Mutating a minibinder against a GrpB family protein

The site on this GrpB family protein posed a mixed chemical problem. Its strands and a neighboring helix offered aliphatic side chains, interspersed with acidic groups and backbone able to take hydrogen bonds. A binder had to cover the greasy surface without stranding polar groups away from water. All structures were computed, and every verdict on binding is a prediction drawn from a modeled interface, not a measurement.

Target: MTRHGSPADACRTSVRGLAAKPIIDIALEVPDSTDEAMYVPDLEAAGYVLRIREADWFQHRLFKGPDININLHTFSAGCAEVDRMLVFRDWLRTNAADRELYARTKRELATRDWKYMQQYADAKTAVVKEIMARAEAATP

Starting binder, 69 residues: QMTPEEILKTIKKLAKVMNKFKGSKLKIYFIFDGYYATYIEELKKGEEMTEEKIKEIIKELKEFLKEYQ

Co-folded model of the target and the binder:
Amino acid sequence: MTRHGSPADACRTSVRGLAAKPIIDIALEVPDSTDEAMYVPDLEAAGYVLRIREADWFQHRLFKGPDININLHTFSAGCAEVDRMLVFRDWLRTNAADRELYARTKRELATRDWKYMQQYADAKTAVVKEIMARAEAATP
Amino acid sequence: QMTPEEILKTIKKLAKVMNKFKGSKLKIYFIFDGYYATYIEELKKGEEMTEEKIKEIIKELKEFLKEYQ
């Protein structure tokens, strides 16, 4: 299973009232995420551990942090997915109905065992797409 | 457990890595599962992630943490 913690999944929770585990997700844009020699050794020296490499999804890399529960996501500068994360976050900050919908979806995910996680991830993706469509329609 | 001190230590370590990208344009987004916060900082050529910028990030994170109790 490698369909992949998207940063959109990781940024759902900056909004007041969401039910979530205490994890910090950080998205860092570097000049070119495929140029790993430029940044990976430095992150590893700081204690971050490269766990996931998703070349087929915005050249995403995911690192686990050293001291607290952190997911550090790296992307190339100008990444459209990072821009979408901010739109999603801003929408949930101002839309209580969608904030609650997303929180309910995540709570339901937490009650299932791993053998159904792909099915649940697909359902969560559908909810995120629905919310994003509303957010994009409201943005000029 | 996440305390302001632990978050500060972690952000300082990350800032050191980011400062090695001097002369590059960087965008920094902090996204927290459970305590979502975003800080956008672009480091222009020759700029560094300074202690003042780090303090601003921590202040914003503390405000978000208060809201999500």

Each trial mutated the reference, meaning the leading design at that point, and was compared with it. The starting binder was the first reference.

Trial 1. Y29I with Y36K was predicted to make the binder neither tighter nor looser. On the binder's strand, I29 kept the contact with target A27, added a backbone hydrogen bond to it and reached target L86. Loop position 36 stayed off the interface. Binder K13 lost its salt bridge to target D67, perhaps offsetting the gains.

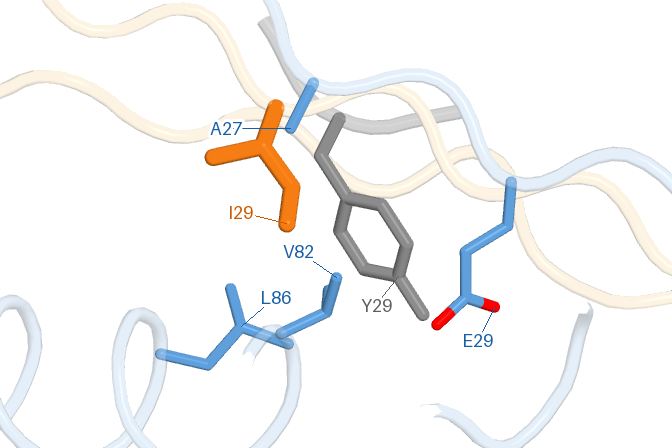
Y29I near target A27, E29, V82 and L86, with the old side chain gray, the new one orange and target residues blue. Only one of the repeated predictions is pictured each time, with dashes for its possible hydrogen bonds; the text goes by what most predictions agree on, which may be fewer bonds.

Trial 2. The binder was altered by L14Y and E67W, and its modeled grip loosened. The variant could not be placed reliably. L14, in the first helix, had rested against target I26 and L72, while E67, in the second, had no lasting contact. A larger, hydroxyl-bearing ring may have suited that aliphatic patch poorly, though neither mutation was tested alone.

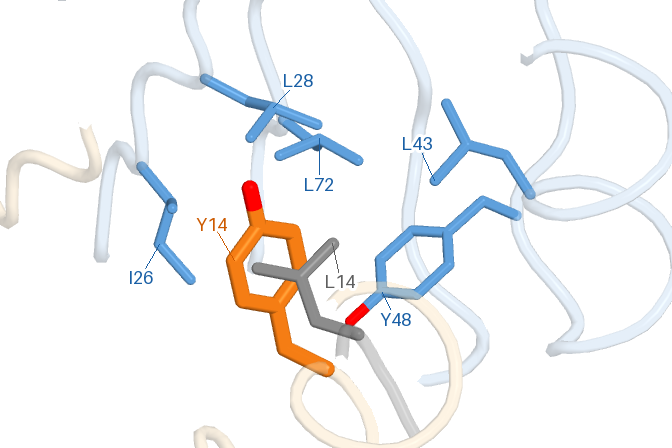
L14Y with target I26, L28, L43, Y48 and L72.

Trial 3. M2F and F30M left the binder holding about as tightly in the prediction. Near the N-terminus, F2 kept target P22 and I24 but gave up I23, I68 and N69, which the flexible methionine had reached. Strand position 30 went from grazing target D25 to lying against I24, possibly in compensation.

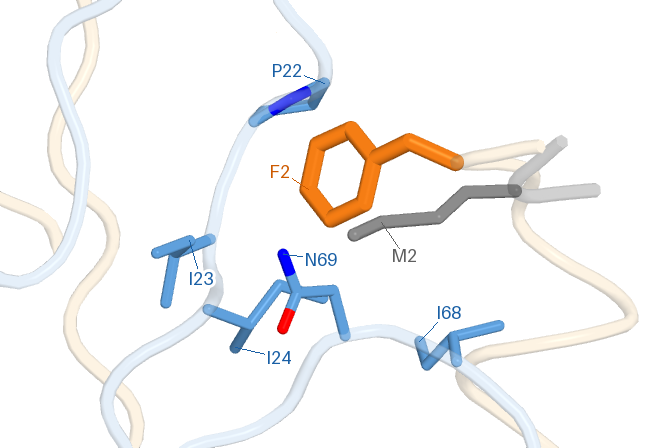
M2F with target P22, I23, I24, I68 and N69.

Trial 4. Carrying F32H and D33S, the binder was essentially unchanged in predicted binding. The more polar H32 gave up the strand's hydrophobic contact with target I24. Loop residue S33 met target I23 and formed a backbone hydrogen bond with it, and binder T10 gained target Y48.

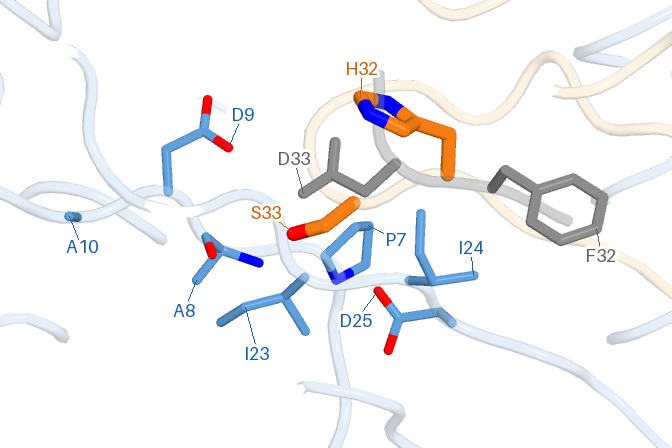
F32H and D33S with target I23, I24 and D25.

Trial 5. What A37G, T38L and E67D did, basically, was leave computed binding as it was. Binder positions 37 and 67 had no persistent partner before or after. In the loop, L38 leaned on target R89 as threonine had, so the extra hydrocarbon found nothing new.

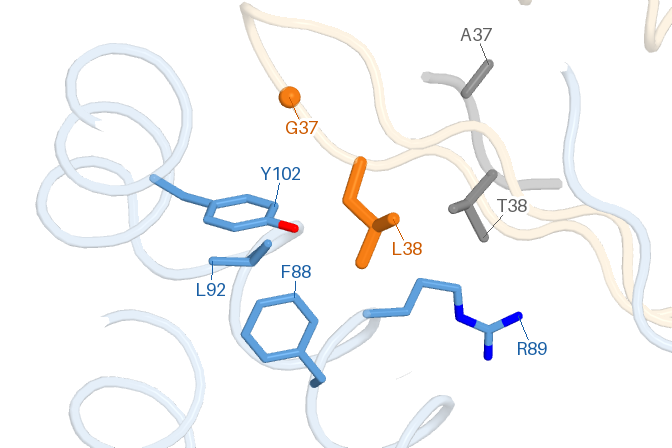
A37G and T38L near target F88, R89, L92 and Y102, with the old binder overlaid on the new pose.

Trial 6. K20Y, Y29N and F32W were predicted to make a looser binder, and no dependable pose emerged. The trio altered three interface residues: helical K20 had formed a salt bridge with target D42, and Y29 and F32 had covered target A27 and I24. Losing a charge, shrinking one ring residue and enlarging another could each have contributed.

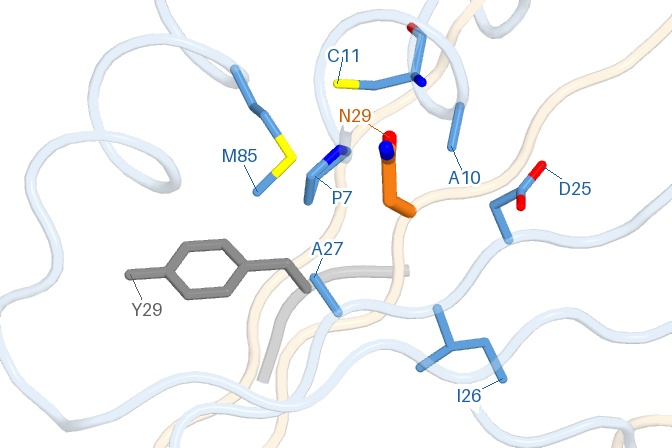
Y29N near target D25, I26, A27 and M85, with the variant overlaid on the earlier pose.

Trial 7. The binder received L14K and Y35G, and its predicted grip loosened sharply. Its placement was uncertain. Loop residue Y35 had lacked a regular partner, whereas lysine put a charge where leucine had met target I26 and L72. Together with trial 2, this suggested that position 14 needed a nonpolar side chain, although glycine may also have unsettled the loop.

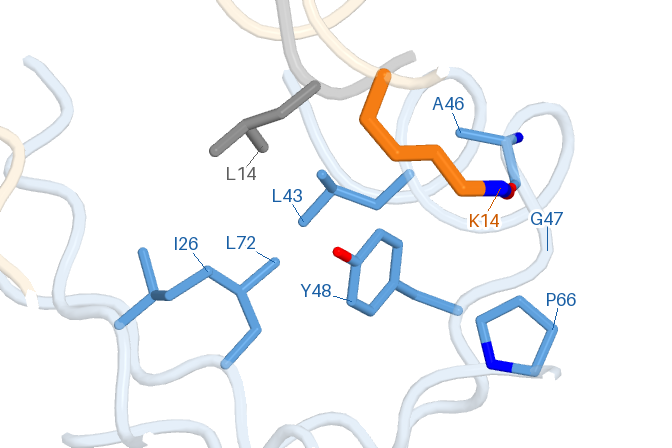
L14K with target I26, L43, Y48 and L72.

Trial 8. K27E and F64E left the binder holding about as tightly in the model. Strand position 27 lost its contact with target E29, plausibly through charge repulsion, and position 64 stayed clear of the target. The pose shifted: binder K20 hydrogen-bonded to the backbone of target M38, and binder Y68 met target K106, while binder T38 left target R89.

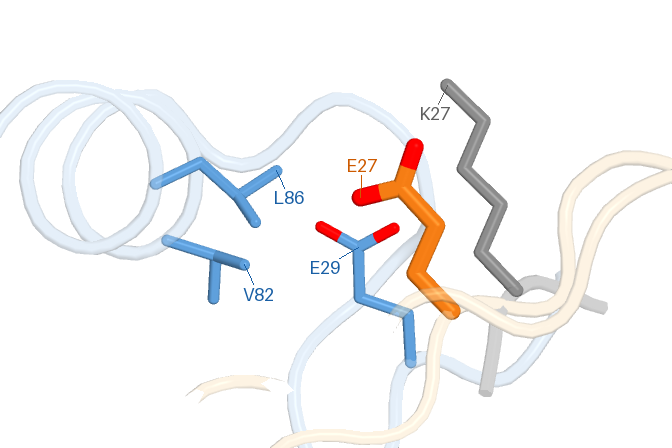
K27E with target E29, V82 and L86.

Trial 9. Carrying T10S, G34F and Y68H, the binder was impaired in predicted binding. In the first helix, S10 traded contact with target I70 for a hydrogen bond to D67. Binder F34 and H68 found no stable partners. In the shifted pose, binder L65 gained target P22, but binder E6 left target I68. Thinner cover over the two isoleucines was one possible cause.

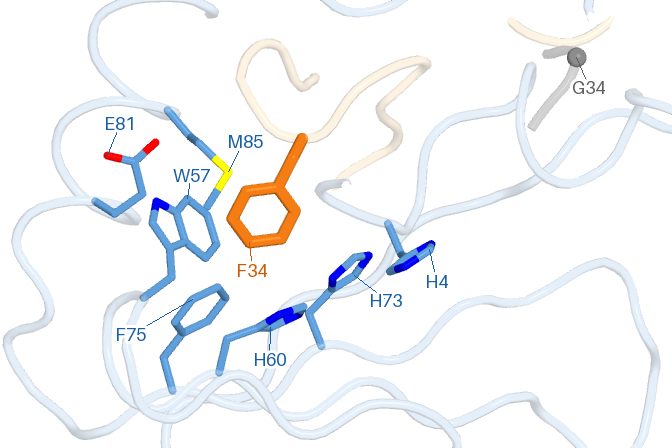
G34F near target W57, H60, H73 and F75, with the old binder overlaid on the new pose.

Trial 10. What K20M and Y36E did was reduce predicted binding, with no trustworthy pose to inspect. Methionine could not reproduce the salt bridge from binder K20 to target D42, and E36 added a charge to a loop position without a settled partner. Their separate effects remained unresolved.

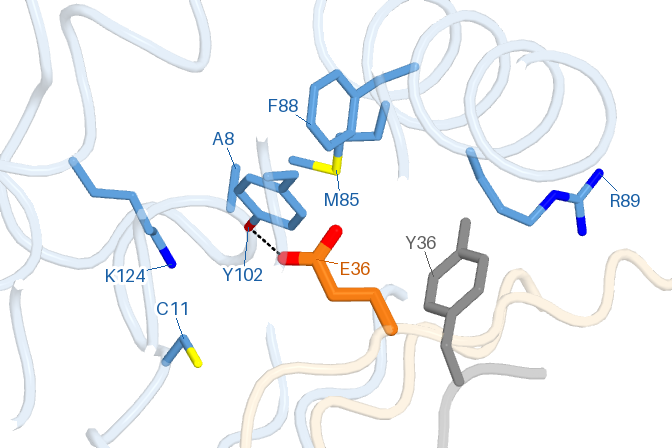
Y36E near target M85, F88, R89 and Y102.

Trial 11. F30K, D33S and G34S made a looser binder by prediction, again without a reliable placement. Binder F30 and D33 had only brushed the target, and G34 had no regular contact, so lost contacts explained little. D33S had been tolerated in trial 4, hinting that the strand's new charge or the loss of the loop's glycine mattered more.

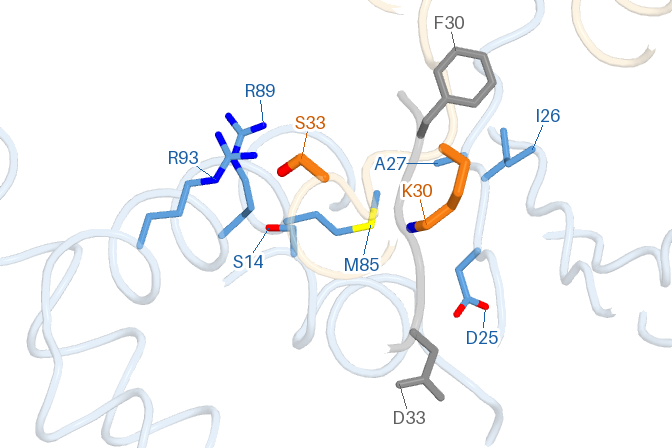
F30K and D33S near target D25, I26 and A27, with the variant overlaid on the earlier pose.

Trial 12. The binder was altered by E6Q and Y68H, and its modeled grip stayed much as it was. In the first helix, Q6 lay against target I68 just as glutamate had, suggesting that this contact needed no charge. Binder H68 remained unengaged, and binder L65 picked up target P22.

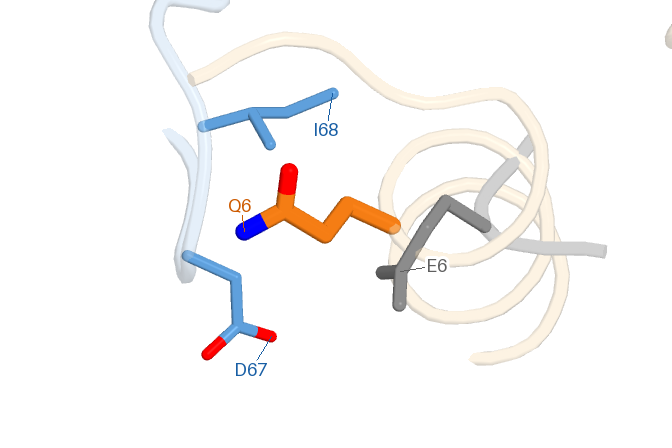
E6Q with target D67 and I68.

Trial 13. E6Q, K25N and Y35L left the binder holding the target more tightly in the prediction. Q6 kept target I68. At two previously idle loop positions, N25 skimmed target P31 and L35 met target K106. The pose shifted, and binder T10 gained target P66 and I68, with a hydrogen bond to the P66 backbone, while binder M2 left I68. E6Q had accompanied no gain in trial 12, so the loop mutations may have reseated the binder. All three were carried into the new reference.

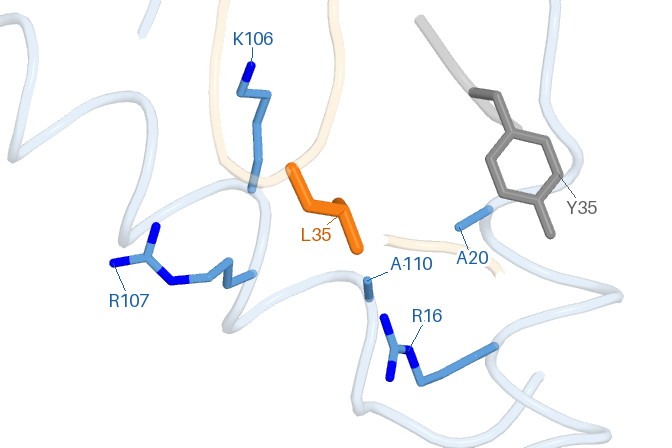
Y35L near target R16, A20, K106 and R107, with the old binder overlaid on the new pose.

Trial 14. Carrying T10E and F21M, the binder was greatly improved in predicted binding. E10 gave up target P66 but hydrogen-bonded to Y48 and retained I68 and I70, despite the nearby negative charge of D67. Just past the first helix, F21 had touched only target M38, whereas M21 reached L28, Y39, D42 and L43, probably because its flexible chain fitted between them. Binder K22 took over target M38, and binder L26 gained target P31. Binder K20 lost its salt bridge to target D42, which was thus dispensable here. The two mutations shared the credit, and this design became the reference.

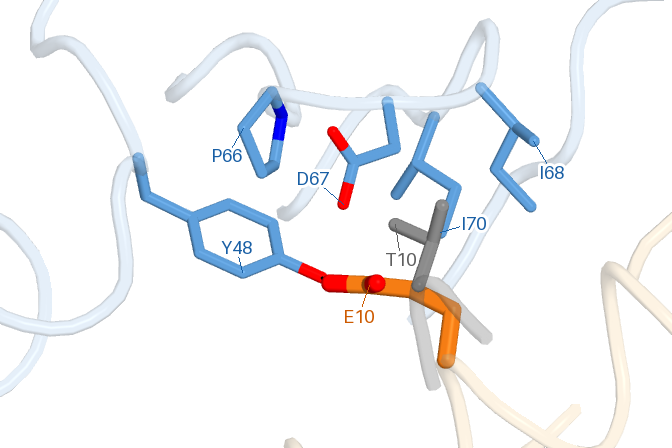
T10E with target Y48, P66, D67, I68 and I70.

Trial 15. What E10R, K27I and Y68L did was reduce predicted binding severely. Arginine might have paired with target D67, but R10 formed no such bridge and lost Y48 and I68. The backbone hydrogen bond at binder position 27 moved from target E29 to A27, suggesting a slipped strand pairing. L68 kept target P22 but lost K21, and in the shifted pose binder M2 left target P22 and I24.

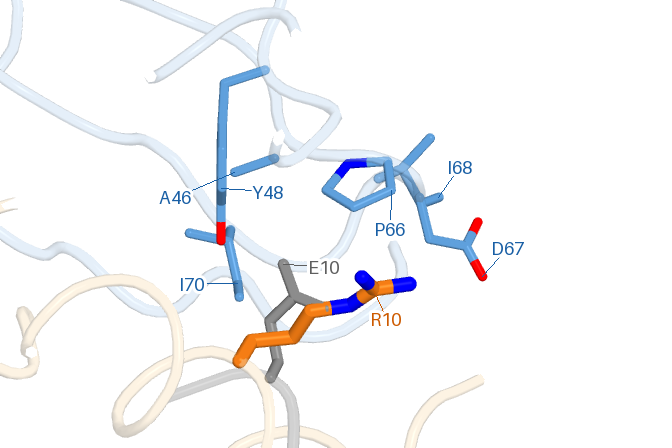
E10R with target Y48, P66, D67, I68 and I70.

Trial 16. G23P, L26A and G34T, all in loops, were predicted to make a much looser binder. P23 reached target P31, but the small A26 lost leucine's hold on target V30 and P31, and T34 made only glancing contacts. Binder M21 gained target V30 but left L28 and Y39, and binder I7 left target I68. Replacing two glycines may also have strained the loops.

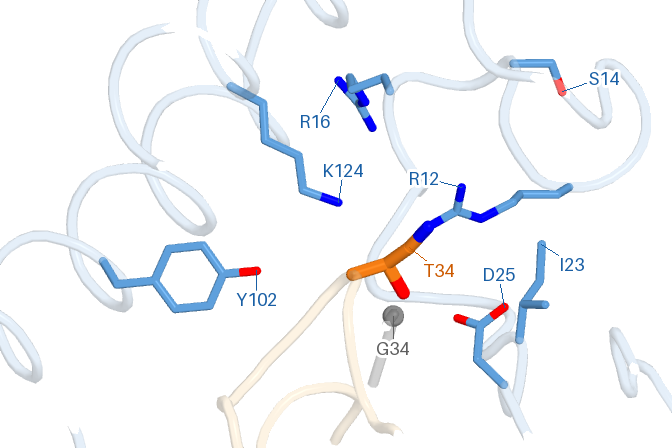
G34T near target I23, D25, Y102 and K124.

Trial 17. The binder was altered by Y36G, T38L and Y68F, and its computed grip loosened greatly. G36 and L38 touched the target only lightly. As the pose shifted, position 68 in the second helix abandoned target K21 and P22 for L92 and R99. Binder I7 again lost target I68, and binder M21 lost target L28 and D42. The new contacts apparently could not replace these anchors.

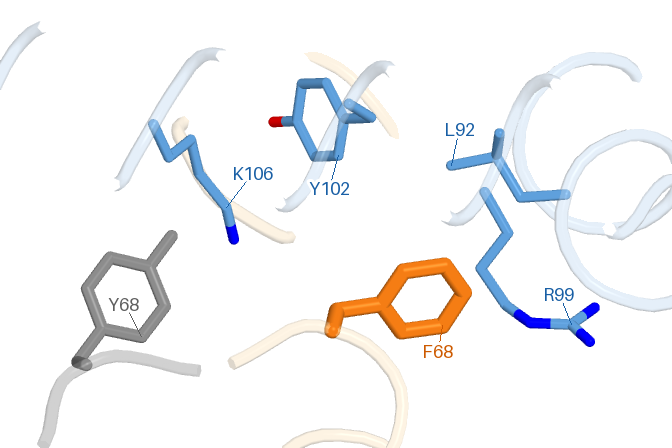
Y68F near target L92, R99, Y102 and K106, with the old binder overlaid on the new pose.

The best design overall came from trial 14 and carried E6Q, T10E, F21M, K25N and Y35L. It was predicted to bind far better than the start, with a confidently modeled interface.

Final binder: QMTPEQILKEIKKLAKVMNKMKGSNLKIYFIFDGLYATYIEELKKGEEMTEEKIKEIIKELKEFLKEYQ

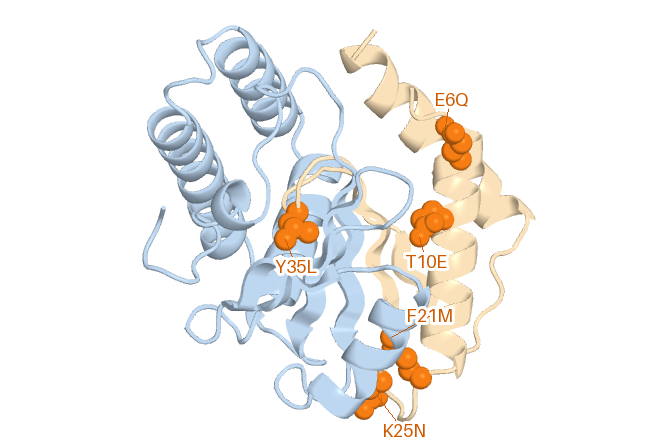
The final complex, with the target pale blue, the binder pale orange and side chains that differ from the start shown as orange spheres.

The predictions favored a broad nonpolar face: binder M2 and I7 over target I24 and I68, L14 against target I26, Y48 and L72, and M18 and a flexible M21 around target L28. At binder position 10 they favored glutamate, able to hydrogen-bond to target Y48 while covering I68 and I70. Binder K27, Y29 and I31 paired through their backbones with target E29, A27 and D25. At the margins, binder L26 covered target V30 and P31, binder F64, L65 and Y68 gathered around target P22, binder I40 met target M85 and R89, and binder D33 formed a salt bridge with target K106.

Since mutations always came in groups, the cautions remained inferences. The predictions disfavored designs with a polar or charged side chain at binder position 14, serine or arginine at 10, alanine at 26 or replacements for G34, and those that drew M21 away from target L28.